Interviewer: The target is transcription elongation factor 1 homolog: MGKRKSSSKKPTGSKRPPPLDTVFTCLFCNHEKAVSCKIDEKARIGYLSCKICGQKFSADTNPLDQPIDVYSLWIDACEDVANEQER

The starting nanobody, numbered sequentially along its chain, is: EVQLVESGGGVVQPGGSLRLSCAASGFDFERYQMYWYRQAAGIERELIASILGTGYARYVKSVKGRFTISRDNSENTMYLQMNSLRAEDTGLYYCAKRRLVGVLDPSRRPPLQLYWGQGTLVTVSS

Modelled complex:
């Protein structure tokens, strides 16, 4: 995997950064914008679901977590499982 | 095994600056979000900043504008540049990585568990 760039796609000096993504490519079915992530701030739980293949994930969150972080946790979890299977 | 080693703490006057480092090993550093926490005496550890593998940083209100989190993925090192230090910034500073245990069972929710370093002490006093 090559270097991942920050996805701040402003071509000029905008006064306001674009909102962070809340929909993402599914790791399992590879459909773009198929995975949605949200955080229940009162429960401190992040949720992820794929509308195409039905993958689901949840994790406890910290006060700085945003939907993209739930996606990142999911990616990390998938990598941890793959690494354990390579024995 | 995951190892996190903080360094760079010390004694500074109010208004001063320090740069903390976190040397990481035992995992593919560039893939993982990293965190800085701190703990003052008699208080629970508190999250103060986080940074994605891509370098995108977030801060709690009490440090925003004064602290800068950064990372050098080629050196497996995360940094915290602390400016305009105040007495309330005194404490042990920890870097952290999320520990994910048994995670892809959709009937389970992984708890918020972290690997920690030993911490580096920052004292802000006149």
């Amino acid at each position: 995997m090559g270097k991942r760039k920050s996805s701040s796609k402003k071509p000029t000096g905008s006064k306001r950064p674009p909102p962070l993504d809340t929909v993402f490519t599914c790791l399992f079915c590879n459909h773009e914008k198929a995975v949605s992530c949200k955080i229940d701030e009162k429960a401190r739980i992040g949720y992820l679901s794929c509308k195409i293949c039905g993958q689901k994930f949840s994790a406890d969150t910290n006060p700085l977590d945003q939907p993209i972080d739930v996606y990142s946790l999911w990616i990390d979890a998938c990598e941890d499982v793959a690494n354990e299977q390579e024995r | 095994e995951v190892q996190l080693v903080e360094s760079g703490g010390g004694v500074v006057q109010p208004g001063g600056s320090l740069r903390l480092s976190c040397a990481a090993s035992g995992f593919d550093f560039e893939r993982y979000q990293m965190y800085w926490y701190r703990q003052a005496a008699g208080i629970e550890r508190e999250l103060i900043a986080s940074i994605l593998g891509t370098g995108y940083a977030r801060y709690v209100k009490s440090v925003k504008g004064r602290f800068t989190i950064s990372r050098d993925n080629s050196e497996n090192t995360m940094y915290l540049q602390m400016n305009s230090l105040r007495a309330e910034d005194t404490g042990l500073y920890y870097c952290a990585k999320r520990r994910l245990v048994g995670v892809l069972d959709p009937s389970r929710r992984p708890p918020l568990q972290l690997y920690w370093g030993q911490g580096t002490l920052v004292t802000v006093s006149s």

Designer: All structures and binding outcomes here are computed, not measured.

Interviewer: The first mutant changes the binder's proline 110 to isoleucine. This CDR3 proline rests on the target's Phe57 and Ala59, with a backbone-to-backbone hydrogen bond to Asp60. What happens?

Designer: It is expected to be a much stronger binder and becomes the working design. Ile110 keeps those contacts and adds a backbone bond to the target's Ser58, probably because isoleucine has the amide hydrogen that proline lacks.

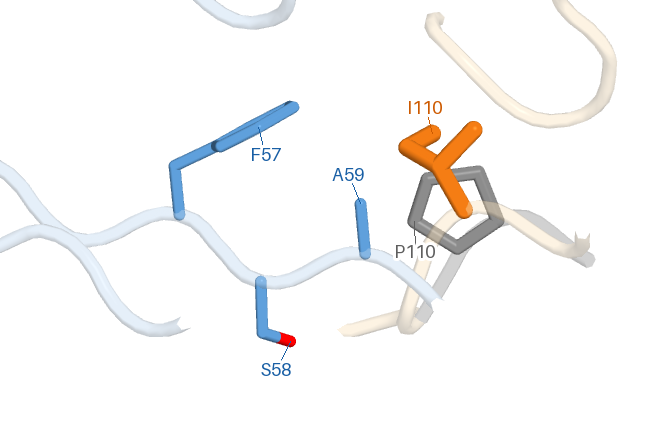
Proline 110 to isoleucine, with the old side chain gray, the new one orange, and target residues Phe57, Ser58 and Ala59 blue. Only one of the repeated predictions is pictured each time, with dashes for its possible hydrogen bonds; the description keeps to bonds found in a majority of the models.

Interviewer: What about tyrosine 56 to leucine with arginine 98 to tyrosine? Tyr56 touches the target's Leu20, while Arg98 lies against its Leu73 and hydrogen-bonds to its Asp60 backbone.

Designer: The pair is expected to reduce affinity sharply. No reliable binding arrangement emerges, and the two effects can't be separated.

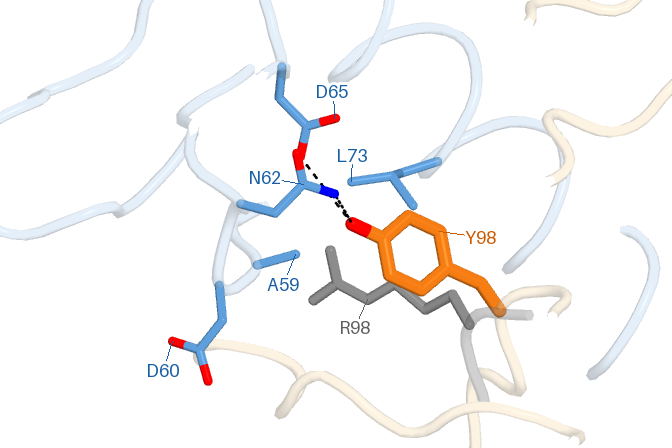
Arginine 98 to tyrosine, near the target's Asp60, Asp65 and Leu73.

Interviewer: In CDR2, Arg58 touches the target's Leu64 and forms a salt bridge with Asp69. How does arginine 58 to histidine fare?

Designer: It's a far poorer predicted binder. His58 contacts the target's Leu64 and Gln66, but the bridge disappears, as does the hydrogen bond from the binder's Gln33 to Asp69. Histidine is probably too short and too weakly charged to substitute.

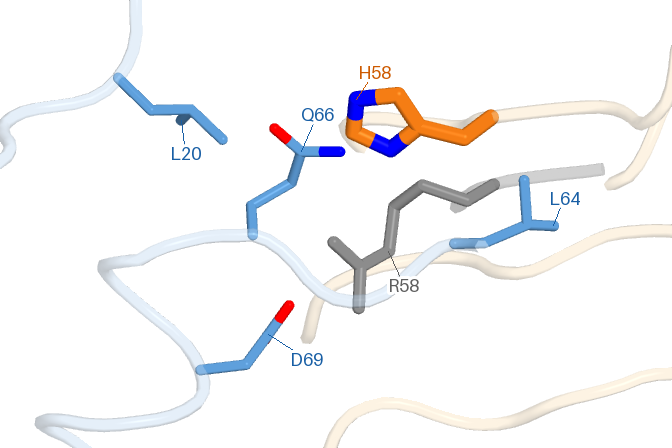
Arginine 58 to histidine, beside the target's Leu64, Gln66 and Asp69.

Interviewer: And arginine 98 to serine alone, where the arginine meets the target's Asp60 and Leu73?

Designer: That is expected to be a much weaker binder. Its placement on the target is uncertain, which suggests that the long, positive arginine anchors CDR3.

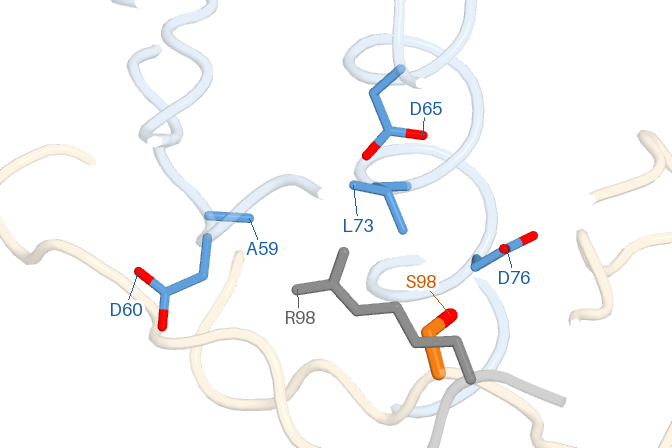
Arginine 98 to serine, with the target's Asp60, Asp65 and Leu73.

Interviewer: Back at the contact with the target's Leu64 and Asp69, what does arginine 58 to glycine do?

Designer: It is expected to reduce affinity. Gly58 only grazes Leu64, and Asp69 again loses its bonds to binder positions 58 and 33, the likely cost. The contacts don't clearly explain why histidine fares worse.

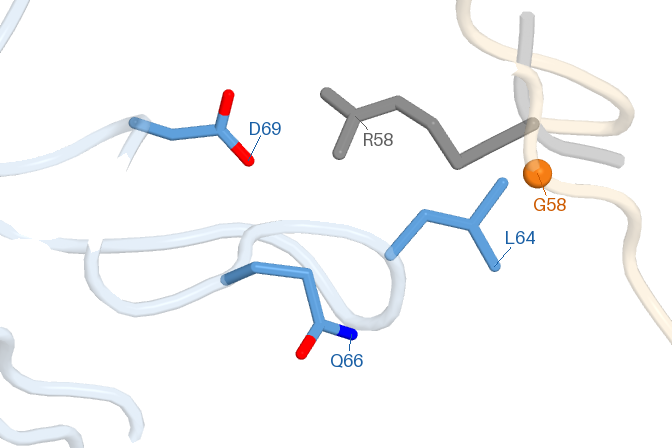
Arginine 58 to glycine, facing the target's Leu64, Gln66 and Asp69.

Interviewer: The binder's Pro111 just brushes the target's Asp60. What about proline 111 to glycine?

Designer: The mutant is a much poorer predicted binder. That faint contact remains and nearby binder residues even gain some, so contacts don't explain it. Proline's rigidity may hold CDR3 in shape.

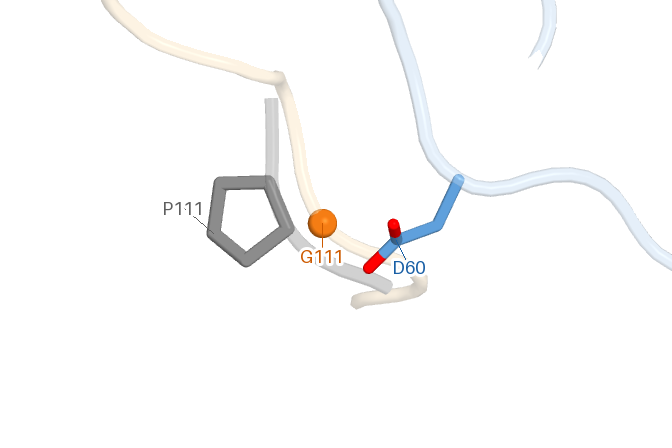
Proline 111 to glycine, next to the target's Asp60.

Interviewer: Its neighbor Leu112 sits against the target's Asn62 and makes a backbone hydrogen bond to Asp60. What follows from leucine 112 to asparagine?

Designer: A weaker binder is expected. Asn112 keeps the bond but leans on Asp60 instead of Asn62. The larger, nonpolar leucine may cover this target loop better.

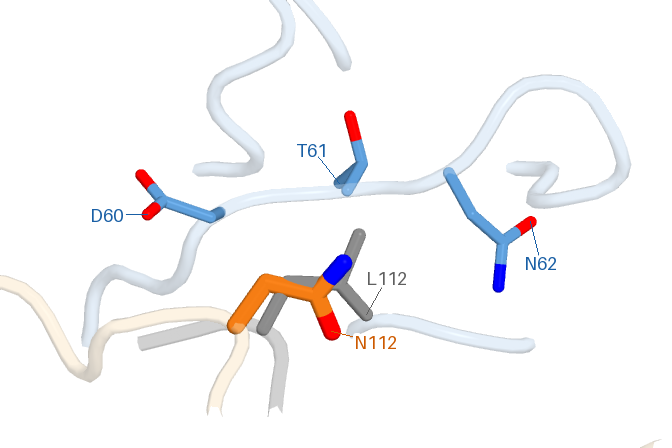
Leucine 112 to asparagine, along the target's Asp60, Thr61 and Asn62.

Interviewer: Take arginine 98 to tryptophan with arginine 109 to tyrosine. Arg98 meets the target's Asp60 and Leu73; Arg109 lies across its Ile45, Ser58 and Ala59 and salt-bridges to Asp60.

Designer: Together they are expected to reduce affinity greatly. There is no dependable model of the complex. Losing positive charge near Asp60 and adding bulky rings could both contribute.

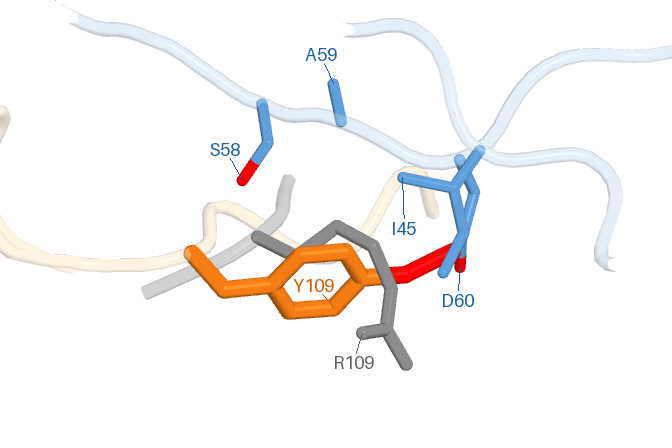
Arginine 109 to tyrosine, by the target's Ile45, Ser58, Ala59 and Asp60.

Interviewer: How about arginine 98 to glutamine with leucine 112 to serine? Both original residues bond to the target's Asp60, and they touch its Leu73 and Asn62, respectively.

Designer: This is a far poorer predicted binder. It finds no convincing position on the target, like every mutant lacking Arg98, though Ser112 may share the blame.

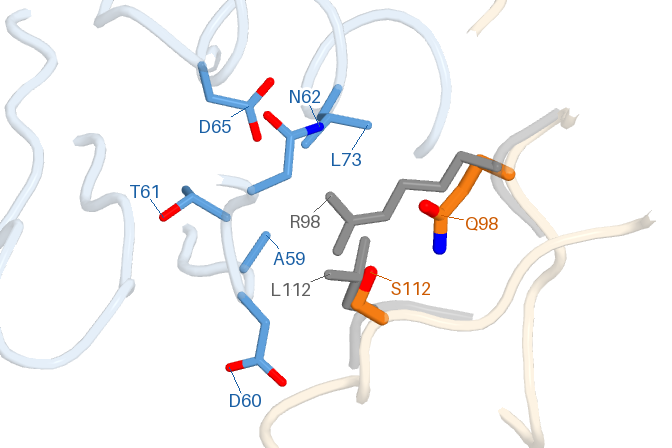
Arginine 98 to glutamine and leucine 112 to serine, overlaid on the working design's pose near the target's Asp60, Asn62 and Leu73.

Interviewer: Next comes tyrosine 32 to aspartate with leucine 114 to tyrosine. Tyr32 in CDR1 touches the target's Asp76, while Leu114 in CDR3 has no lasting contact.

Designer: These changes are expected to enhance affinity, and both join the working design. Tyr114 hydrogen-bonds to the target's Asn62, and the binder's Leu112 gains contact with Thr61. That may outweigh placing Asp32 near the similarly negative Asp76, but neither change is seen alone.

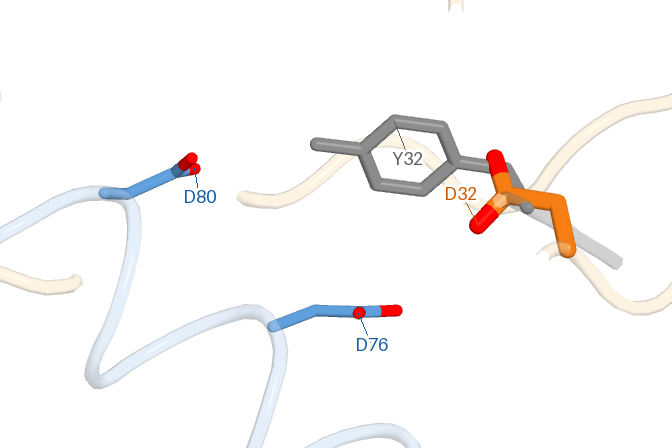
Tyrosine 32 to aspartate, opposite the target's Asp76 and Asp80.

Interviewer: Leu52 in CDR2 skims the target's Leu20, Ile68 and Asp69. What does leucine 52 to arginine give?

Designer: A better predicted binder, which becomes the working design. Arg52 hydrogen-bonds to the target's Gln66 and takes over the Asp69 salt bridge from Arg58. Matching this acidic patch apparently outweighs the lost contact between the binder's Tyr56 and the target's Leu20.

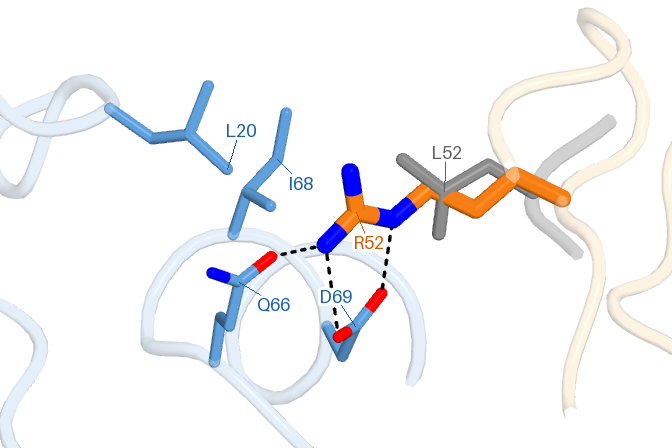
Leucine 52 to arginine, among the target's Leu20, Gln66, Ile68 and Asp69.

Interviewer: And glutamine 33 to asparagine, where the glutamine hydrogen-bonds to the target's Asp69?

Designer: Predicted affinity is about the same, so the working design keeps Gln33. The shorter amide still reaches Asp69, which seems sufficient.

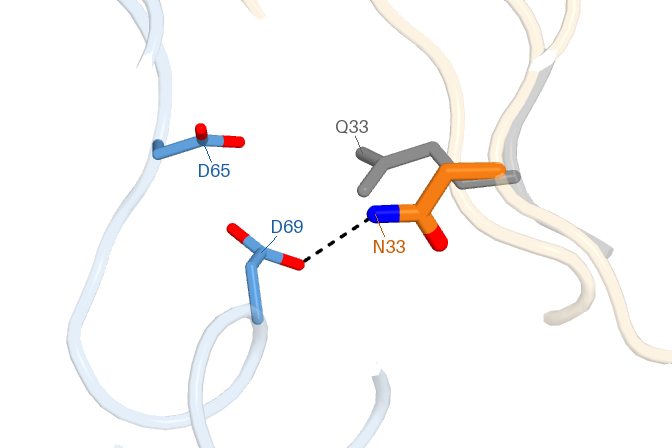
Glutamine 33 to asparagine, near the target's Asp65 and Asp69.

Interviewer: Consider arginine 31 to glycine with arginine 58 to lysine. Arg31 forms salt bridges with the target's Asp76 and Glu79. Arg58 now touches its Leu64 and Gln66 and bonds to the Leu64 backbone.

Designer: The mutant is a comparable predicted binder and isn't kept. Gly31 loses its bridges, while Lys58 holds Leu64 and bridges to Asp69. The effects may cancel, or both may be small.

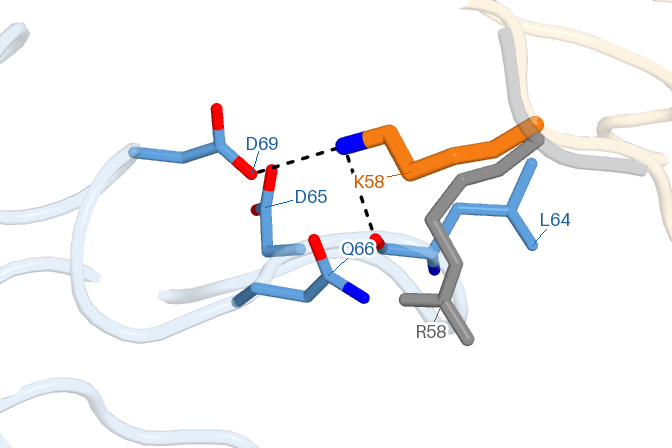
Arginine 58 to lysine, beside the target's Leu64, Gln66 and Asp69.

Interviewer: Leu100 in CDR3 lies on a target helix, at Leu73, Asp76 and Ala77. What about leucine 100 to proline?

Designer: It is expected to be a weaker binder. Pro100 touches the target's Asp76 and Asp80, and the binder's Val103 loses the target's Ala77 and Val81. Poorer coverage of the helix's nonpolar face is the likely reason.

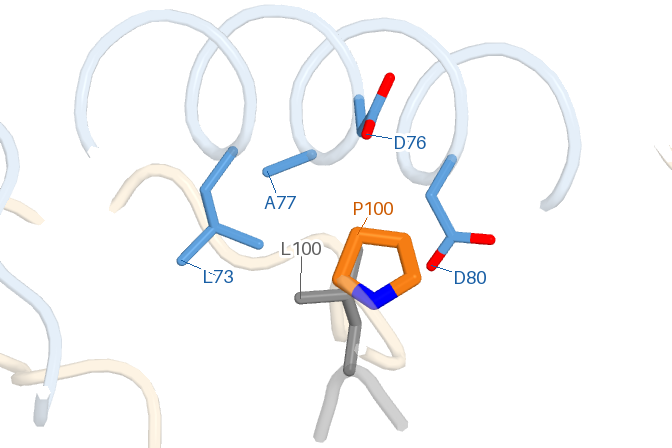
Leucine 100 to proline, against the target's Leu73, Asp76, Ala77 and Asp80.

Interviewer: What of arginine 109 to leucine with leucine 112 to phenylalanine? Arg109 spans the target's Ile45, Ser58 and Ala59 and bridges to Asp60; Leu112 covers Asp60 through Asn62.

Designer: A large reduction in affinity is expected. Leu109 loses Asp60, while Phe112 touches only that residue, and the binder's Val103 again loses Ala77 and Val81 on the target. The missing salt bridge may matter, but neither change is isolated.

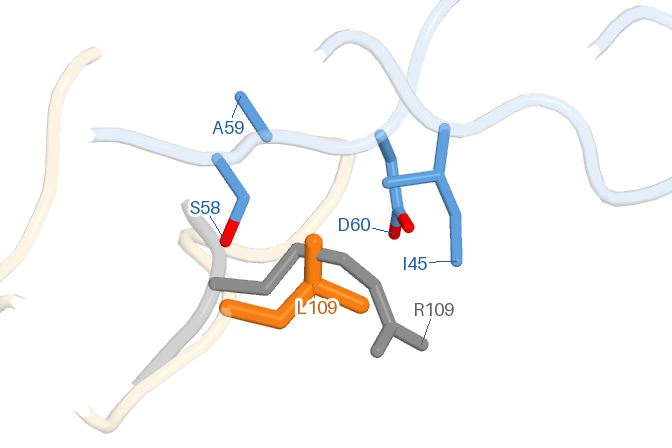
Arginine 109 to leucine, over the target's Ile45, Ser58, Ala59 and Asp60.

Interviewer: And tyrosine 59 to isoleucine, where the CDR2 tyrosine scarcely reaches the target's Leu64?

Designer: Affinity is expected to stay much the same, and Tyr59 remains. Ile59 is equally peripheral, probably explaining the tolerance.

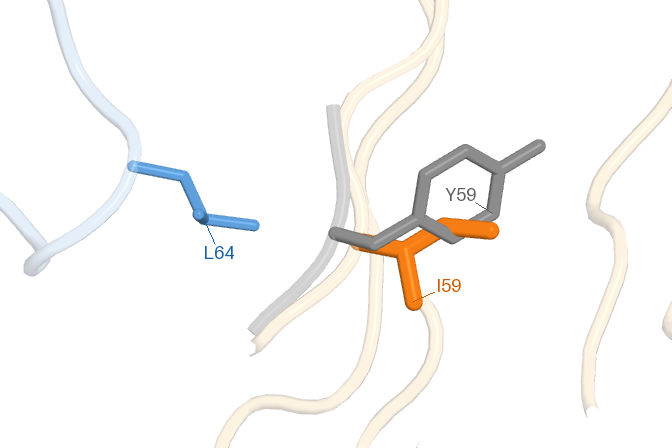
Tyrosine 59 to isoleucine, near the target's Leu64.

Interviewer: Which design comes out best?

Designer: The one combining proline 110 to isoleucine, tyrosine 32 to aspartate, leucine 114 to tyrosine and leucine 52 to arginine. It is expected to be a much stronger binder than the start: EVQLVESGGGVVQPGGSLRLSCAASGFDFERDQMYWYRQAAGIERELIASIRGTGYARYVKSVKGRFTISRDNSENTMYLQMNSLRAEDTGLYYCAKRRLVGVLDPSRRIPLQYYWGQGTLVTVSS

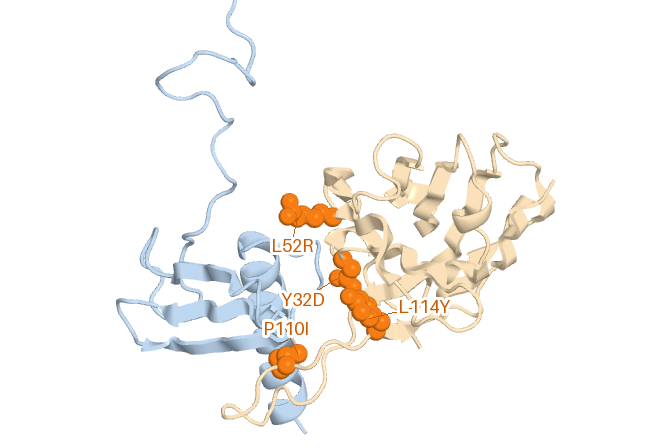
The final complex, with the target pale blue, the binder pale orange and the changed side chains as orange spheres.

Interviewer: So what does this target want from a binder?

Designer: The predictions favor a CDR3 fitted along the target's Phe57 to Asn62: arginines at 98 and 109, isoleucine with its free backbone amide at 110, proline at 111 and leucine at 112. They favor leucine at 100 against the helix, and positive side chains at 52 and 58, with an amide at 33, around the target's Leu64 to Asp69. The binder's Asp32 and Tyr114 are supported only as a pair, while position 59 appears tolerant. They argue against replacing Arg98, removing the charge at 58, loosening position 111 with glycine, or putting proline at 100 or 110.